Target, the NlpC/P60 domain of the probable endopeptidase p60 from Listeria grayi: SASFSALYAEAKKHLGKPYTWGARGPSTFDCSGFTSYVFNQVGLSLSGNSATQYANSTKISESQAQPGDLVFFNYGSGIAHVGIYIGGGQMIDAQDNGVSIDNIHGNGWGQYLVGFGRV

Starting antibody Fv: VH: QVQLVQSGAEVKKPGASVKVSCKASGYTFELYSINWMRQAPGQGLEWMGWINSLLDKSTYADKFQGRVTFTLDTSISTAYMELSRLRSDDTAVYYCARRDEIESEPDEDGNIWGQGTLVTVSS VL: DVVMTQSPLSLPVTLGQPASISCRSSQSPLRFSGRNYLHWYLQKPGQSPQLLIYLISYRFSGVPDRFSGSGSGTDFTLKISRVEAEDVGVYYCMQELPGPLTFGQGTKLEIK

Predicted structure:
């Protein structure tokens, strides 16, 4: 399988690219479009919206989460956001301000954290 | 295509309970939340809460906490809302709705409401 | 809870003329870092509500381009450039973040 190094190198190419609702890359992304695109570029199959990505992943506890796992958030009406966990309590994700690195417990994210999924 | 079909109108006395069903078809039922709203005659929409099988979670609006229960039967793709200790001001049309979360483009089917169920509470 | 206040509550309009509906929130309906989670629904007579505009300004599939939404912060507007008979109904704004979901009171659009 592809290493986290390859996945993260691919993900970082897109830092700063704009968020566009419904976009699947490579020019702009929504949250699940970003994770799908990055995984697919390194030969890993990942498709669907964030809810589908959560449903199809192996559920992983935060203590067992590893860089390369997906991290999921629920804003109150179901799975609403997904990013790629990069370790150290951080993710790389497409969010309202574009593709960025965010603290999964900080800046308002923590209250919405659902858990992690391994593809 | 995607449909939410609700159970028929009900007439109830104060103090009774009502259980409204919402049968989904045309999509993978367990992936999406079912939200419940109501609308009293001549009034606006009021959110009652939601249930999500994937997250194994329900949330109820404060006004209804303790009187409303949401359940699912995923084997028949059906959601239920039960409201107890009915009062005359619970007379309303009750709606179920599937809402897509905003991080993905809604498809044509992504915002579907049931047809509504009139519940009349009168003595 | 976020209170959504619509104006006007009753909107009689001459066929073919523009219409404008205002929606104001008691606090910004933002996810913590930017996007306004503000949506517009139309409930035609005898029908269930249907999504019209999402995320302030994006038209849902099948919605005519005479409908547009705008706004920022706590002030939002739905505009219809030329009202047609099929546009009759009650328009609701709705916000979903922060929770819980809350609706405006509704604006009843009628042809006068």
């Amino acid at each position: 399988s592809a290493s986290f190094s390859a996945l993260y190198a691919e993900a970082k190419k897109h830092l700063g690219k704009p968020y566009t609702w419904g976009a699947r890359g490579p020019s702009t992304f929504d949250c699940s479009g970003f994770t799908s695109y990055v995984f697919n570029q390194v030969g890993l199959s990942l498709s669907g919206n964030s809810a589908t990505q959560y449903a199809n992943s192996t559920k992983i506890s935060e203590s067992q989460a590893q860089p390369g796992d997906l991290v999921f958030f629920n804003y109150g009406s179901g799975i609403a956001h997904v990013g790629i966990y990069i370790g150290g309590g951080q993710m790389i994700d497409a969010q309202d301000n574009g593709v960025s690195i965010d603290n999964i417990h900080g800046n308002g994210w923590g209250q919405y954290l659902v858990g992690f999924g391994r593809v | 295509q995607v449909q939410l079909v609700q159970s028929g109108a009900e007439v109830k006395k104060p103090g009774a309970s009502v259980k409204v069903s919402c049968k989904a078809s045309g999509y993978t039922f367990e992936l999406y939340s079912i939200n419940w709203m109501r609308q009293a005659p001549g009034q606006g929409l009021e959110w009652m809460g939601w249930i999500n099988s994937l997250l194994d979670k329900s949330t109820y609006a404060d006004k209804f906490q303790g009187r409303v229960t949401f359940t699912l039967d995923t084997s028949i793709s059906t959601a239920y809302m039960e409201l107890s200790r009915l009062r005359s001001d619970d007379t309303a049309v009750y709606y179920c709705a599937r809402r897509d979360e905003i991080e993905s483009e809604p498809d044509e089917d992504g915002n579907i409401w049931g047809q509504g169920t009139l519940v009349t509470v009168s003595s | 809870d976020v209170v959504m206040t619509q104006s006007p509550l009753s909107l009689p309009v001459t066929l073919g003329q523009p219409a404008s509906i205002s929606c104001r929130s008691s606090q910004s309906p933002l996810r913590f870092s930017g996007r306004n989670y503000l949506h517009w629904y139309l409930q035609k007579p005898g029908q269930s509500p249907q999504l019209l505009i999402y995320l302030i300004s994006y038209r849902f599939s099948g919605v005519p381009d005479r409908f547009s939404g705008s706004g920022s912060g706590t002030d939002f507007t739905l505009k219809i450039s030329r009202v047609e008979a099929e546009d009759v109904g009650v328009y609701y704004c709705m916000q979903e973040l922060p929770g819980p979901l809350t609706f405006g009171q509704g604006t009843k659009l009628e042809i006068k």

The site was made mostly of target loops, which presented aromatic side chains (Y19, W21, Y75, W109), an acidic D96 and a stretch from G76 to I79, with helix residues A51, Y54 and A55 alongside. In the starting design, heavy-chain CDR2 covered that helix and stretch, heavy-chain CDR3 ran along target Y19 and W21, and light-chain CDR1 met target D96 and the nearby aromatics. Numbering is sequential along each chain and follows no antibody scheme. Every structure described here, like every gain, loss or neutral result, was computed and not measured.

Heavy-chain L54V with light-chain R35K left the antibody a weaker predicted binder. Heavy-chain L54 had rested on target A51, Y54 and A55, while light-chain R35 had lain against target Y19 and formed a salt bridge with target D96. The variant could not be placed reliably on the target. Both replacements kept the chemical class but shortened the side chain, so lost reach was a plausible cause, though neither could be blamed alone.

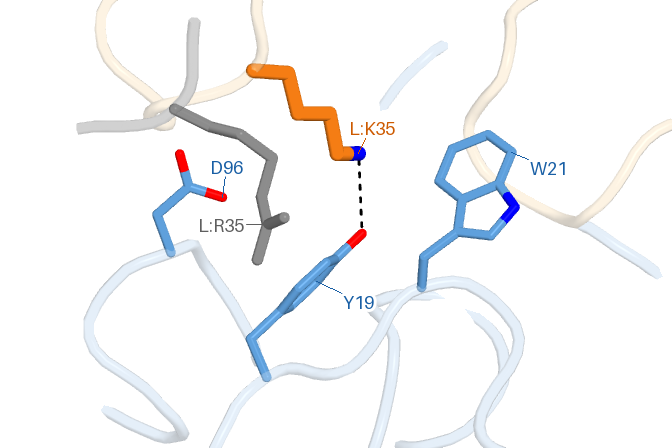
Light-chain R35K near target Y19, W21 and D96, with the old side chain gray, the new one orange and target residues blue. The close-ups each come from a single predicted structure, whose polar contacts are dashed; the text counts only contacts that most of the models share.

The heavy-chain L55H variant was predicted to bind less strongly than the start. The leucine had fitted against target N74, G78, I79 and V114, and no trustworthy pose emerged with histidine. A flat, polar ring may have been a poor substitute for an aliphatic side chain on this partly hydrophobic patch.

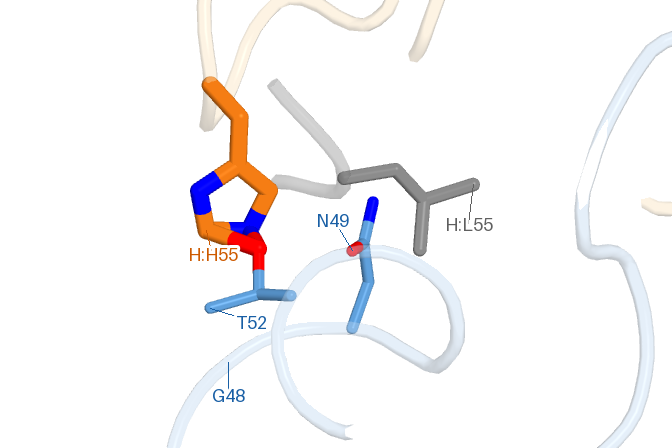
Heavy-chain L55H, with the old binder laid onto the new pose, near target G48, N49 and T52.

Heavy-chain S33G with light-chain R31Y amounted to a downgrade in modelled binding. The serine had hydrogen-bonded to the backbone of target S77, and the arginine had paired with target D96. Glycine lacks the hydroxyl and tyrosine the charge, so either loss could have mattered, but the new complex was too uncertain to interpret.

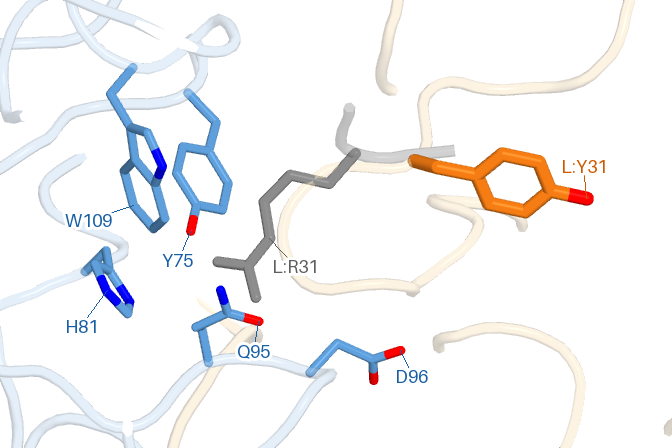
Light-chain R31Y with target Y75, H81, Q95, D96 and W109.

Within the heavy chain, E105Q decreased the computed affinity for the target. The glutamate had only grazed target W21, G22 and D30, and the glutamine variant had no dependable pose. Such faint contacts did not explain the loss, and the starting design remained the running best.

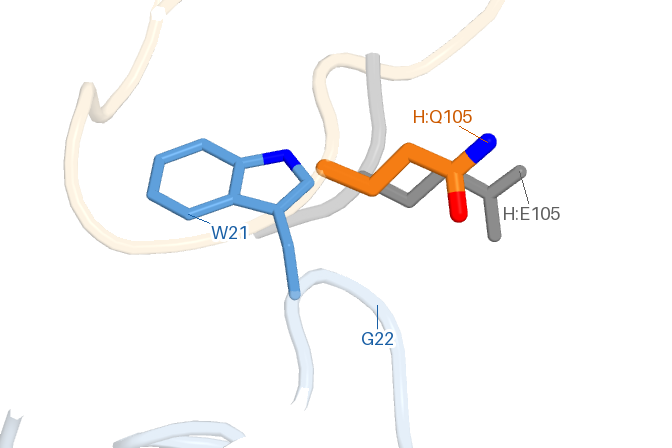
Heavy-chain E105Q beside target W21 and G22.

Relative to the running best, heavy-chain N52Y/R99L was predicted to favor complex formation. Heavy-chain N52 had hardly reached target G78, whereas the tyrosine lay against target G78 and I79 and hydrogen-bonded to the latter's backbone. Heavy-chain R99 gave way to a leucine with no lasting target contact, and light-chain E96 took over its hydrogen bond to target S77. Heavy-chain L55 lost contact with target G78. Either the added packing or the removal of a long, charged side chain could have helped. Both replacements were carried forward.

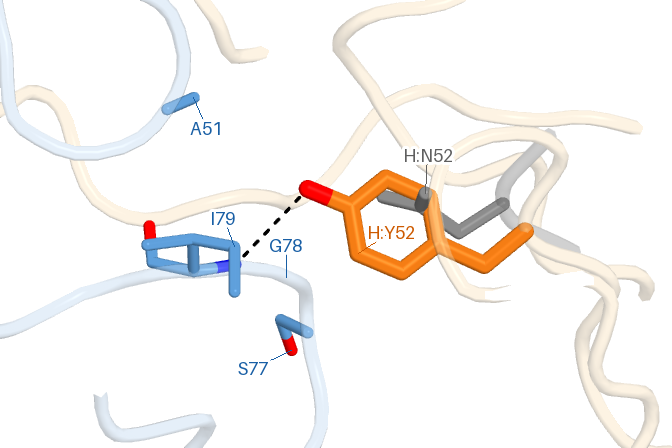
Heavy-chain N52Y with target A51, S77, G78 and I79.

Light-chain R31F made the antibody a stronger predicted binder. In the running best, this arginine no longer held its original salt bridge or any other steady contact. Phenylalanine settled against target Y75 and Y112, suggesting that an idle charge had been exchanged for useful aromatic packing. Elsewhere, heavy-chain E105 gained a salt bridge with target R24, and heavy-chain E103 came near the like-charged target D96. The replacement was kept.

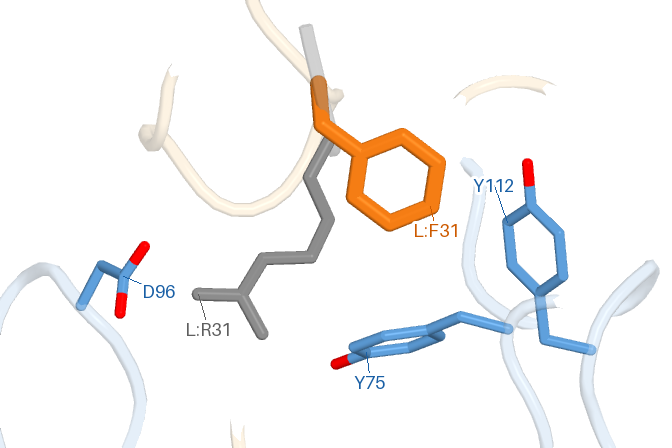
Light-chain R31F with target Y75, D96 and Y112.

The light-chain P98K variant was expected to bind less strongly. Neither proline nor lysine made steady contact with the target, so the effect was probably indirect, perhaps through loss of proline's restraint on the loop. Heavy-chain W50 stopped packing against target G76, and heavy-chain I102 lost its backbone hydrogen bond to target W21, while heavy-chain E103 shifted toward target D30, C31 and S32. The proline stayed.

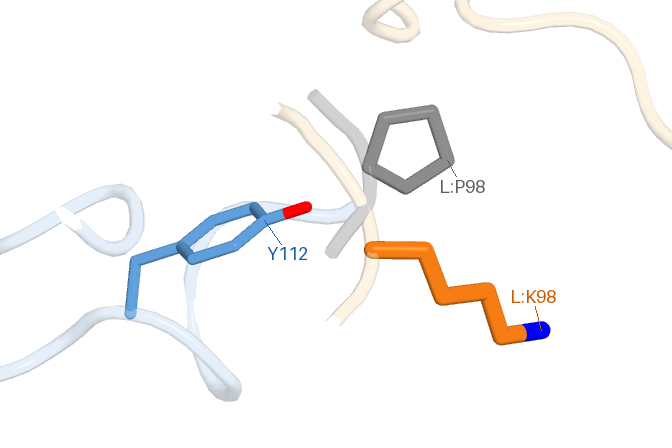
Light-chain P98K and target Y112.

Light-chain S33H/P98Y was a large downgrade to predicted binding. Light-chain S33 had just brushed target Y75, D96 and N97, light-chain P98 had no regular target partner, and the variant gave no reliable complex. Crowding by histidine or a second removal of the proline might have been responsible, but the two could not be separated.

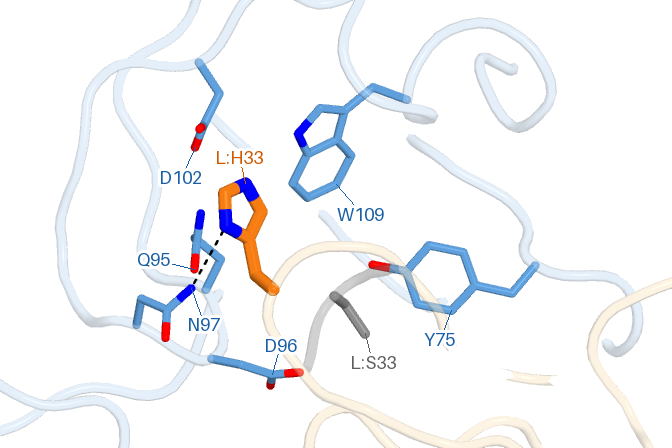
Light-chain S33H with target Y75, Q95, D96, N97, D102 and W109.

Within the heavy chain, Y52E/L54Y sharply decreased the modelled affinity. The pair removed the ring lying on target G78 and I79 and the leucine seated on target A51, Y54 and A55. With no credible new pose, the reason could only be inferred: a charge beside a nonpolar surface, an oversized ring against the helix, or both.

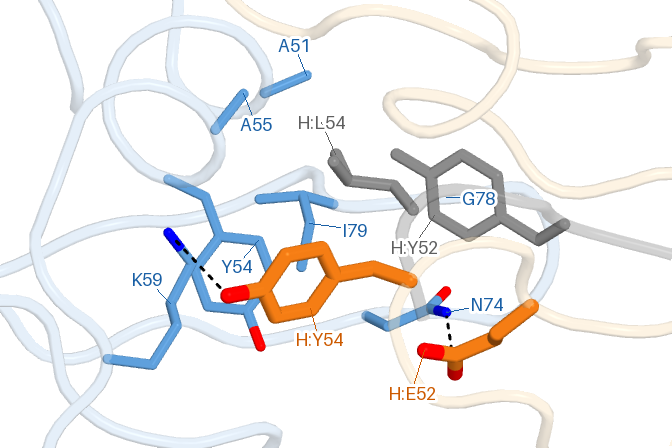
Heavy-chain Y52E/L54Y with target A51, Y54, A55, K59, N74, G78 and I79.

Relative to the running best, heavy-chain E103W/E105D seemed to leave predicted complex formation about unchanged. Heavy-chain E103 had touched target Y75 and A80 and made a backbone hydrogen bond to target Y19; tryptophan directed both its packing and its backbone bond to target W21. The aspartate gave up the salt bridge to target R24, but met target N49 and hydrogen-bonded to target S32 and S50, still near the like-charged target D30. Gains and losses apparently balanced, and the pair was not kept.

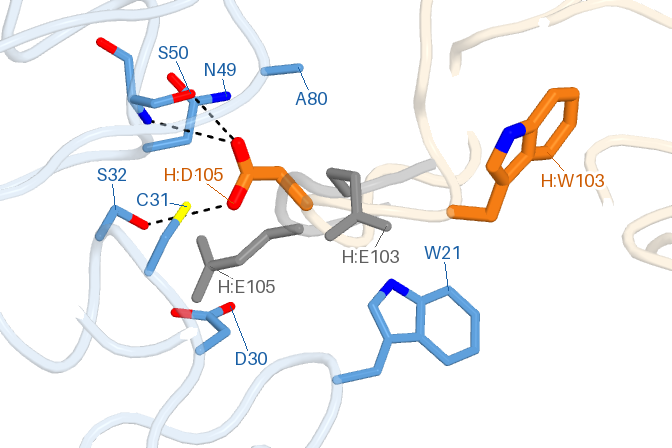
Heavy-chain E103W/E105D with target W21, D30, C31, S32, N49, S50 and A80.

Heavy-chain Y52N left the antibody an about equally good predicted binder. The restored asparagine only skimmed target S77 and G78, without the tyrosine's packing or its bond to target I79. Meanwhile, heavy-chain L55 regained target G78 and heavy-chain S104 hydrogen-bonded to target S50. Because this reversal undid half of heavy-chain N52Y/R99L at no evident cost, it pointed to R99L as the likelier source of that gain, although light-chain R31F had since changed the background. The tyrosine remained in the running best.

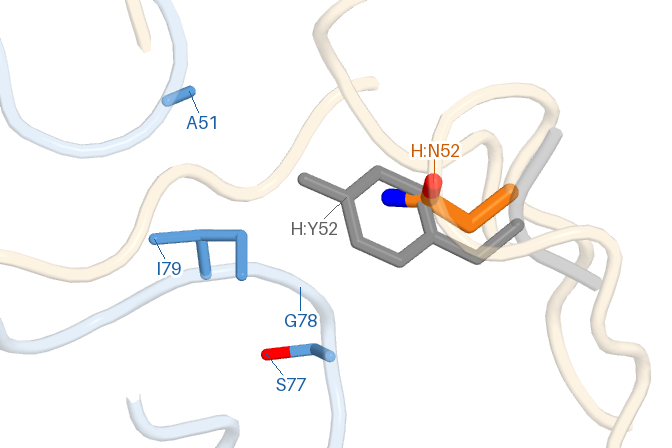
Heavy-chain Y52N with target A51, S77, G78 and I79.

The heavy-chain P106M variant was computed to bind about as strongly as the running best. Methionine leaned on target W21 as proline had, suggesting that either nonpolar side chain could serve against the indole. Hydrogen bonds to target S50 and Y19 appeared elsewhere, while heavy-chain I102 and light-chain Y54 lost contacts with target W21. The replacement was not adopted.

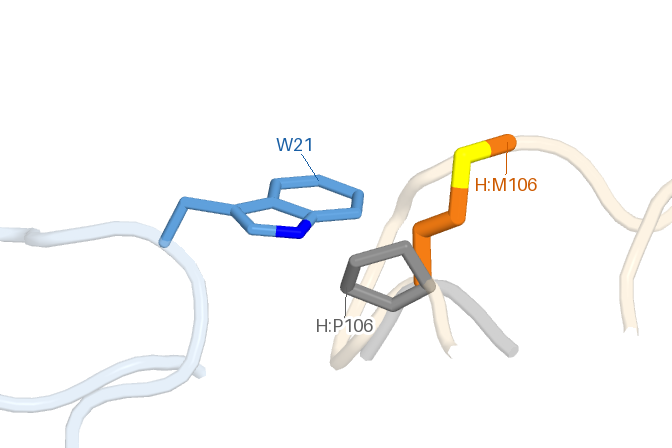
Heavy-chain P106M beside target W21.

Heavy-chain Y52S read as a neutral replacement for predicted binding. Serine made only glancing contact with target G76, in place of the tyrosine's hold on target G78 and I79. Heavy-chain S33 and W50 lost their hydrogen bonds to the target backbone, but heavy-chain L31 and Y32 gained packing on the target helix, which may have compensated. The tyrosine again looked dispensable, though it was retained.

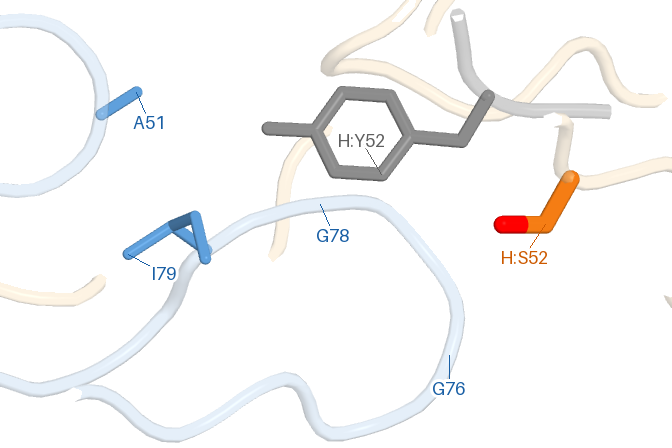
Heavy-chain Y52S with target A51, G76, G78 and I79.

Within the light chain, R35N/Y37R greatly decreased the expected affinity. Asparagine still lay against target Y19 and D96, but a backbone hydrogen bond replaced the salt bridge to the aspartate. The new arginine pressed on target Y75, which light-chain Y37 had been touching only lightly, and light-chain F31 lost its packing on that ring. The missing charge pair and the disturbed aromatic contact were both plausible causes, and neither was isolated.

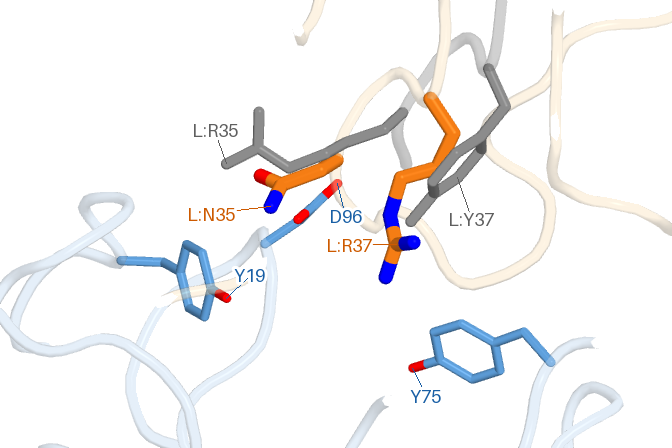
Light-chain R35N/Y37R with target Y19, Y75 and D96.

Relative to the running best, light-chain L97V appeared to disfavor the modelled complex. Leucine had sat against target Y75, whereas the shorter valine scarcely reached target Y75 or Y112. Light-chain F32 also came away from target Y75. New contacts from heavy-chain CDR3 apparently did not make up for the looser packing around that ring, and the leucine stayed.

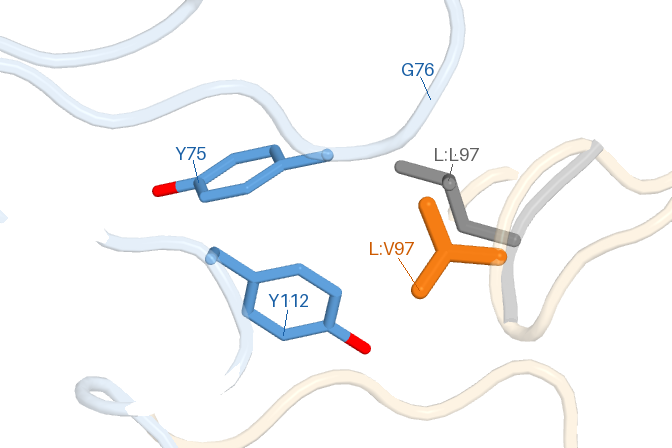
Light-chain L97V with target Y75, G76 and Y112.

Heavy-chain I102F with light-chain S33G left the antibody a stronger predicted binder. Neither new residue did much directly: phenylalanine grazed target W21 without the isoleucine's backbone hydrogen bond, and glycine, like the serine before it, only just reached target D96. Elsewhere, heavy-chain E103 left the like-charged target D96 to contact target C31 and hydrogen-bond to target S32, and heavy-chain L54 gained target I79. The salt bridge to target R24 was lost, as was heavy-chain W50's packing on target G76. Loop rearrangement may have produced the gain, but a similar glutamate shift had accompanied light-chain P98K, so that shift alone was not a sufficient explanation. Both replacements were kept.

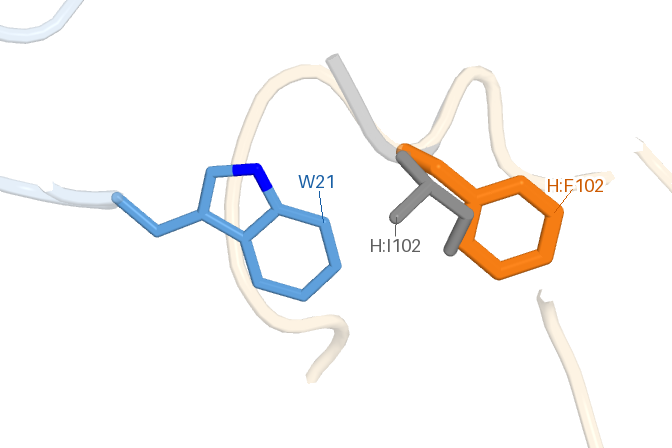
Heavy-chain I102F beside target W21.

The best design overall carried heavy-chain N52Y/R99L/I102F and light-chain R31F/S33G. It was predicted to bind far better than the start, with moderate confidence in the modelled interface.

Final sequence: VH: QVQLVQSGAEVKKPGASVKVSCKASGYTFELYSINWMRQAPGQGLEWMGWIYSLLDKSTYADKFQGRVTFTLDTSISTAYMELSRLRSDDTAVYYCARLDEFESEPDEDGNIWGQGTLVTVSS VL: DVVMTQSPLSLPVTLGQPASISCRSSQSPLFFGGRNYLHWYLQKPGQSPQLLIYLISYRFSGVPDRFSGSGSGTDFTLKISRVEAEDVGVYYCMQELPGPLTFGQGTKLEIK

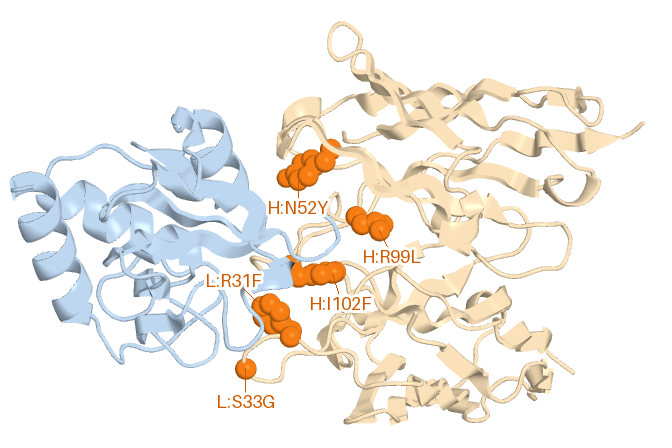
The whole final complex, with the target pale blue, the binder pale orange and side chains that differ from the start as orange spheres.

Taken together, the predictions favored hydrophobic and aromatic side chains around target Y75, W109 and Y112, supplied in the final complex by light-chain F32, Y37 and L97. Phenylalanine was also preferred to arginine at light-chain 31, although its packing was not among the final contacts. Light-chain R35 provided a positive partner for target D96 and joined light-chain Y54, L55 and Y58 around target W21. Heavy-chain L54 and L55 gave aliphatic cover to the target helix and target I79, while heavy-chain S33 and W50 and light-chain E96 hydrogen-bonded to the target G76–S77 segment. Leucine appeared preferable to arginine at heavy-chain 99, and heavy-chain F102 was favored together with light-chain G33. There was latitude at heavy-chain 52 (tyrosine, asparagine or serine), at heavy-chain 106 (proline or methionine) and for the heavy-chain E103W/E105D pair.

The predictions argued against shortening light-chain L97, replacing light-chain P98, placing histidine at heavy-chain 55, or exchanging the acid at heavy-chain 105 for glutamine. Less firmly, because the evidence came from paired replacements, they also favored keeping light-chain R35 and heavy-chain S33 and L54, and avoiding bulk at light-chain 33.